# Editing a nanobody against SecB

Our target is the protein-export chaperone SecB from Paenibacillus.

Here is the target sequence: MLAAIQLKHYYVSNIQFKYSPDSEDIQNKNVEFSHDINYGEDDNVTVILSCKISDDAGLLLDVTLIGYFEVTFDGEDEEKRGYNVKDLCERNTLSILFPYLRSTISDVSVKANTEPIILPTINIVQLIEEQKERIVEEQKERDSETSL

And here is our starting nanobody, numbered sequentially like the target: QVQLVESGGGSVQAGGSLRLSCVASGDTFNIAAMGWFRQAPGKEREGVAALLTRSGTTYYADSVKGRFTVSLDNAKNTVYLQMNSLKPEDTALYYCAAFEVVDATPKSVKLDYYWGQGTQVTVSA

Every structure and outcome here is computed, so each verdict comes from a predicted interface and none from an experiment.

## 1. T105D and K110Y

We begin in the binder's CDR3 with T105D and K110Y. T105 has no steady partner on the target, while K110 rests against target E32.

Carrying these edits, the nanobody is predicted to be a weaker binder than the starting design. Y110 still touches E32 and adds a hydrogen bond to it, and D105 finds no partner, so the contacts don't explain the loss. Perhaps a more negative loop is unwelcome beside an acidic target strand.

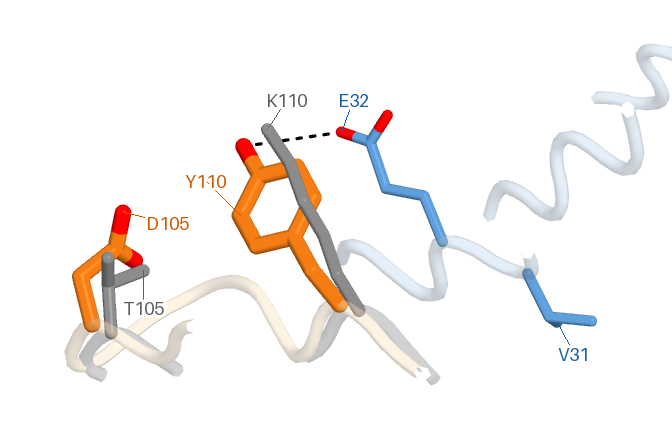
K110Y and T105D with target V31 and E32, showing old side chains in gray, new ones in orange and target residues in blue. These views use one predicted model apiece and draw its polar contacts as dashes; only those that persist from model to model count as bonds in the text.

## 2. F29I and Y59F

Next come F29I in CDR1 and Y59F in CDR2. Binder F29 makes no regular contact, whereas Y59 lies against target I122 and N123 and hydrogen-bonds to Q126.

The predicted effect is that binding gets neither stronger nor weaker, so we stay with the starting design. F59 keeps I122 and N123 but, lacking the hydroxyl, loses the bond to Q126. That bond seems dispensable.

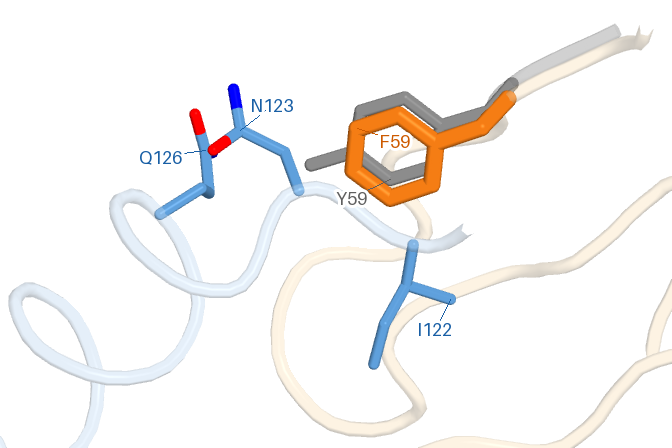
Y59F beside target I122, N123 and Q126.

## 3. K110H and L111E

Back in CDR3, we have K110H and L111E. K110 touches target E32. L111 pairs its backbone with target V31 and sets its side chain against F33 and L127.

Binding-wise, this variant is predicted to be severely impaired. It has no reliable placement on the target, so we can't read its contacts. A plausible cause is the cost of burying glutamate among hydrophobic residues, though we can't separate the two edits.

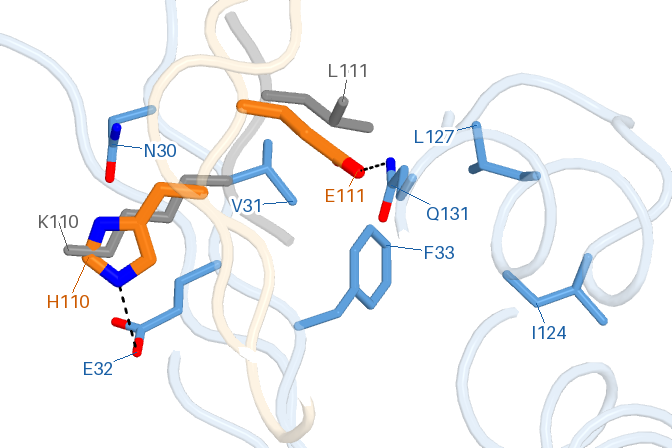
L111E and K110H with target N30, V31, E32, F33, I124, L127 and Q131.

## 4. A33R and F99D

Now consider A33R in CDR1 and F99D in CDR3. The alanine touches target I122, and the phenylalanine sits on target P120.

With this pair, we have a weaker predicted binder than the best design so far. R33 hydrogen-bonds to the backbone of target T121, but D99 leaves P120 and only grazes I122. Binder L52 and Y59 also lose I122. Charged side chains are probably a poor match for this nonpolar stretch.

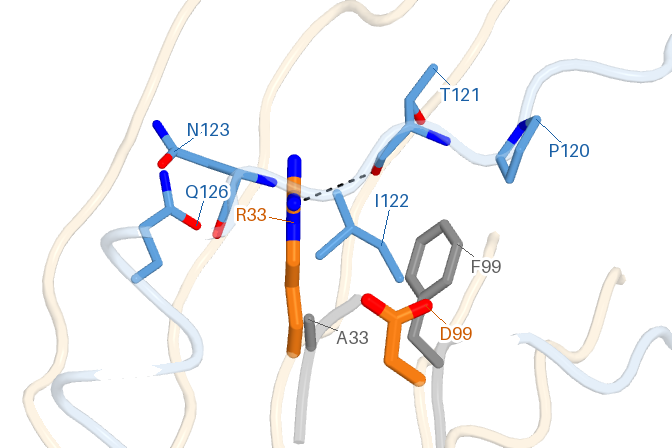
A33R and F99D with target P120, T121, I122, N123 and Q126.

## 5. L52Q and P106Y

What about L52Q with P106Y? L52, in CDR2, contacts target I122, Q126 and E130. P106, in CDR3, just brushes target H35, E90, I128 and K132.

The computed effect is that binding stays about the same, and neither edit is kept. Q52 holds on to I122 and hydrogen-bonds to the backbone of target N123, while Y106 leans on K132. Binder Y59, however, trades its usual partners for target T121. The gains and losses may simply cancel.

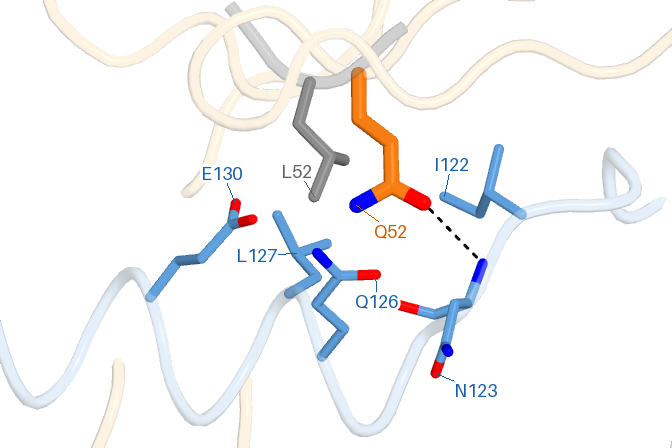
L52Q among target I122, N123, Q126, L127 and E130.

## 6. V109I and D112R

Both V109I and D112R lie in CDR3. V109 pairs its backbone with target F33 and touches F33 and I128. D112 contacts target N28 and hydrogen-bonds to target N30.

In predicted binding, this variant is improved, and it becomes the best design so far. I109 keeps valine's contacts and also reaches target L127, while R112 keeps the N30 bond. The extra methyl group may fill the space between the target's strand and helix better, but the charge reversal could contribute too. We carry both forward.

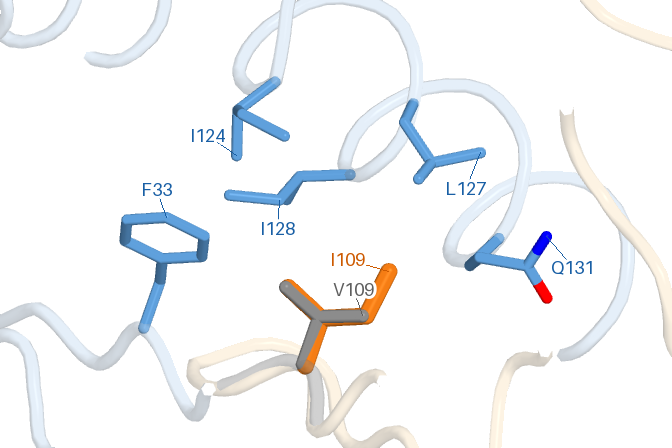
V109I with target F33, I124, L127, I128 and Q131.

## 7. R54A and I109F

Here we combine R54A with I109F. R54, in CDR2, hydrogen-bonds to the backbone of target E130 and lies against the like-charged R134. I109 touches target F33, L127 and I128.

Carrying these edits, the nanobody is expected to bind more weakly than the best design so far. A54 scarcely reaches E130. F109 keeps its partners and adds target Q131, but binder K107 loses a hydrogen bond to target H35. Either the arginine is missed or the bulky ring disturbs the strand, or perhaps both.

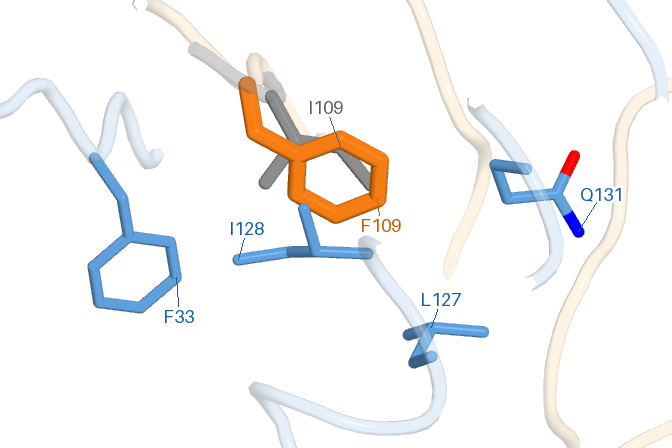
I109F against target F33, L127, I128 and Q131.

## 8. L111N

Now we take a single edit, L111N. In the best design so far, this leucine pairs its backbone with target V31 and touches L127.

The predicted effect is that binding gets much weaker, with no dependable pose to inspect. Asparagine is close to leucine in size but polar, which suggests that this position needs a hydrophobic side chain. The earlier glutamate variant fits that reading.

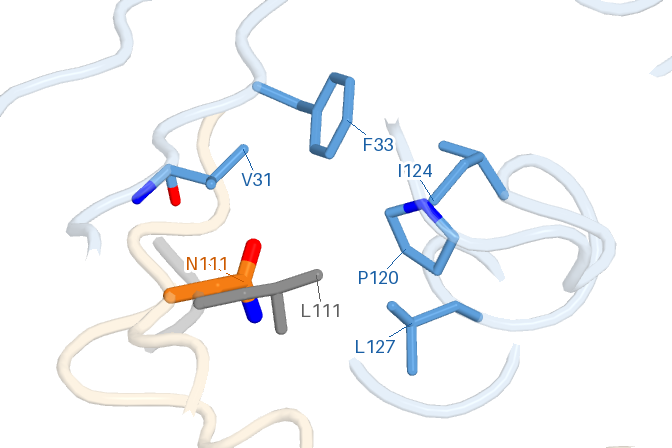
L111N with target V31, F33, P120, I124 and L127.

## 9. L111F and Y113L

We return to that leucine beside target L127 with L111F, and add Y113L. Y113, also in CDR3, pairs its backbone with target K29, touches V31 and hydrogen-bonds to the backbone of I118.

Binding-wise, the variant is computed to be essentially unchanged, so we leave it behind. Both backbone pairings survive. F111 contacts target F33 as well as L127, while L113 loses the tyrosine's other contacts. Position 111 apparently tolerates a larger hydrophobic residue, though a gain there could be masking a loss at 113.

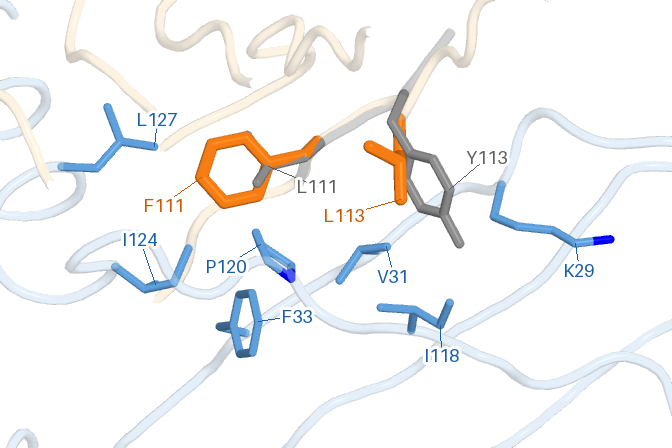
L111F and Y113L with target K29, V31, F33, I118, P120, I124 and L127.

## 10. Y113W

This time the tyrosine changes alone, as Y113W. Recall that its target partners are K29, V31 and the backbone of I118.

Carrying Y113W, the nanobody is a stronger predicted binder than the best design so far, and we keep the edit. Tryptophan preserves the backbone pairing and spreads across target K29, V31, L119 and P120, while binder F37 shifts onto P120. The broader ring probably buries enough surface to outweigh the lost hydrogen bond to I118.

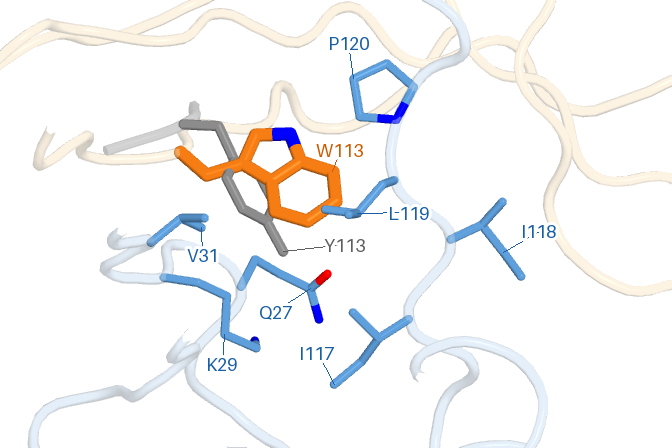
Y113W amid target Q27, K29, V31, I117, I118, L119 and P120.

## 11. I109N

Our next edit is I109N. At this stage the isoleucine touches target F33, L127, I128 and Q131.

The expected effect is that binding gets far weaker. N109 still pairs its backbone with F33, but of those side-chain contacts only I128 remains. So backbone pairing seems insufficient without a nonpolar side chain filling the space next to the helix.

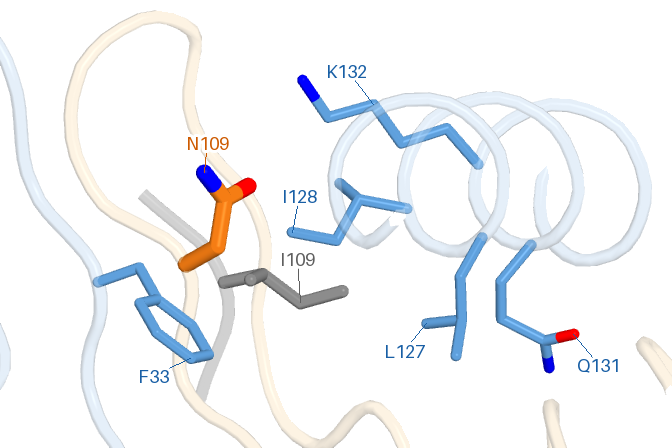
I109N with target F33, L127, I128, Q131 and K132.

## 12. S108N and Y114F

Staying in CDR3, we try S108N and Y114F. S108 rests on target S34, and Y114 on target N28.

As for predicted binding, this variant is about the same, and we keep neither edit. N108 turns to target E32 and hydrogen-bonds to it, while F114 stays on N28. The tyrosine's hydroxyl looks unnecessary, and the new contacts may be offset by backbone hydrogen bonds lost at binder P106 and K107.

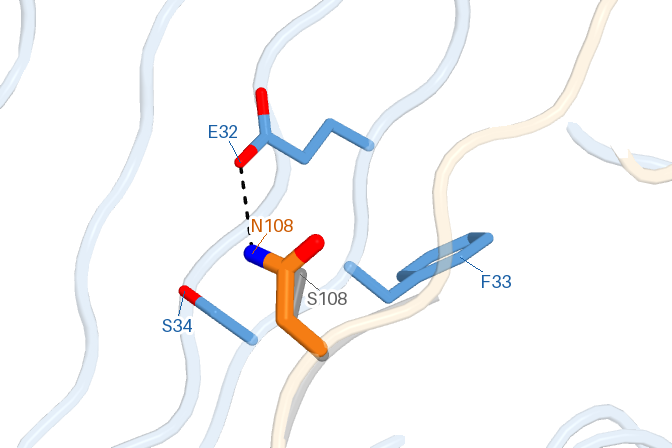
S108N alongside target E32, F33 and S34.

## 13. E100G and S108G

Now two glycines enter CDR3, through E100G and S108G. E100 has no consistent target contact, and S108 again starts on target S34.

With these edits, the nanobody is predicted to bind more strongly than the best design so far, so both go forward. Yet G100 has no steady partner, and G108 only skims target F33, S34 and H35. Elsewhere, binder A32 gains target Q131 and binder Y95 gains target I26, while other contacts drop away. The contacts offer no clear explanation. Added flexibility or the removal of a negative charge might help.

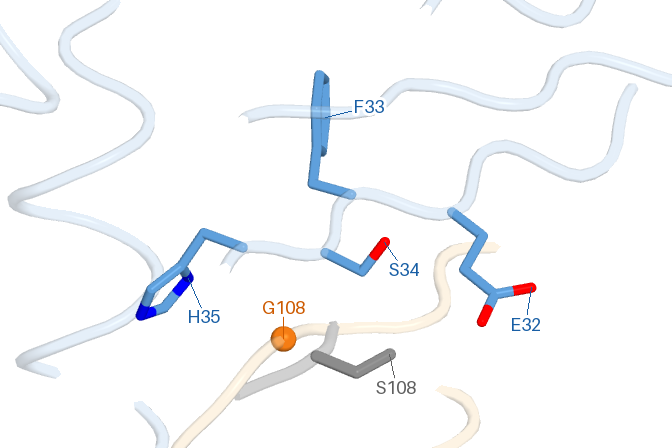
S108G alongside target E32, F33, S34 and H35.

## 14. A32Q and L52K

We move to CDR1 and CDR2 with A32Q and L52K. Binder A32 touches target L127 and Q131, and L52 spans target I122, Q126, L127 and E130.

The modelled effect is that binding gets much weaker. Q32 retains only L127, and K52 exchanges all of leucine's contacts for a hydrogen bond to the backbone of target T121. Since glutamine at 52 is tolerated in design 5, polarity alone is an unlikely cause. Lysine's charge or the extra bulk at 32 may be responsible.

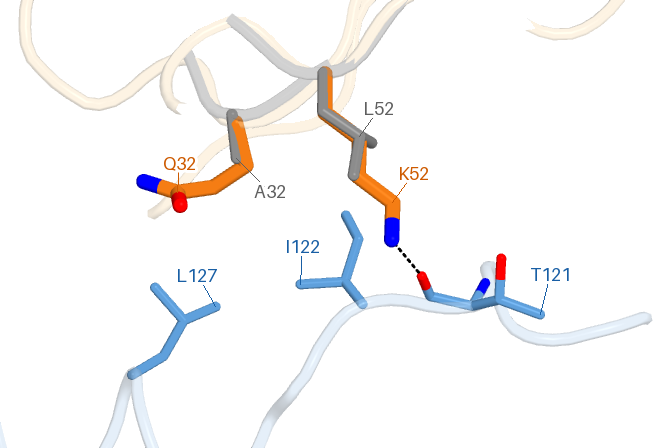
L52K and A32Q with target T121, I122 and L127, the old binder laid onto the new pose.

## 15. L52F and T57V

Within CDR2, we now pair L52F with T57V. L52 again bridges target I122 and the neighbouring helix, and T57 hydrogen-bonds to target Q126.

Binding-wise, this variant is predicted to be greatly impaired. F52 contacts target I122, N123, Q126 and L127 but loses E130, and V57 has no stable contact. Binder R54 also loses its salt bridge to target E137. The larger ring may displace CDR2, and valine cannot replace threonine's hydrogen bond, so either edit could be at fault.

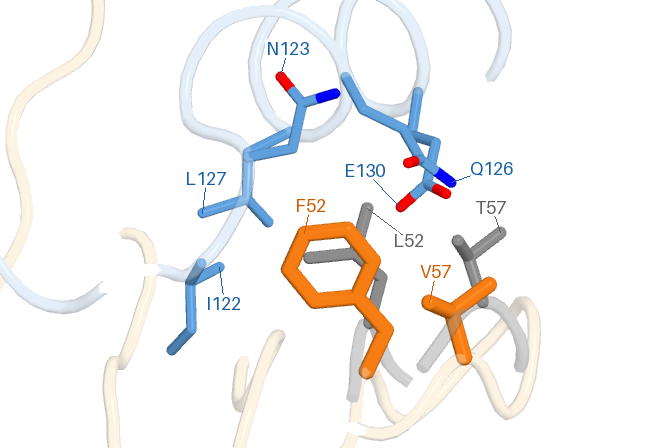
L52F and T57V with target I122, N123, Q126, L127 and E130.

## What SecB wants from a binder

Our overall best is design 13, carrying E100G, S108G, V109I, D112R and Y113W. Its interface is confidently modelled, and its predicted binding is far better than that of the starting design.

Here is its sequence: QVQLVESGGGSVQAGGSLRLSCVASGDTFNIAAMGWFRQAPGKEREGVAALLTRSGTTYYADSVKGRFTVSLDNAKNTVYLQMNSLKPEDTALYYCAAFGVVDATPKGIKLRWYWGQGTQVTVSA

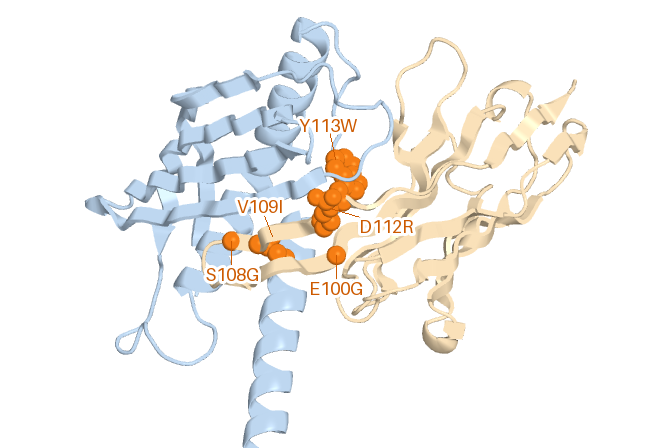
The final complex, with the target in pale blue, the binder in pale orange and side chains that differ from the start as orange spheres.

The predictions favor a CDR3 that runs along the target's strand, with binder positions 107, 109, 111 and 113 pairing their backbones with target H35, F33, V31 and K29. They favor a branched hydrophobic residue such as isoleucine at 109, leucine or perhaps phenylalanine at 111, and tryptophan at 113, our only improvement traced to a single edit. Arginine at 112 and glycines at 100 and 108 belong to favorable pairs, so their individual worth is unknown.

Over target P120, I122 and the adjoining helix, the predictions favor keeping the binder's small A32 and A33, nonpolar L52 and F99, and polar R54 and T57, although that evidence all comes from paired edits.

Above all, they argue against polar side chains at binder 109 and 111. More tentatively, they warn against charge at 33, 52 or 99 and aromatic bulk at 52 or 109. On this target, a new hydrogen bond seems a poor substitute for well-fitted nonpolar contact.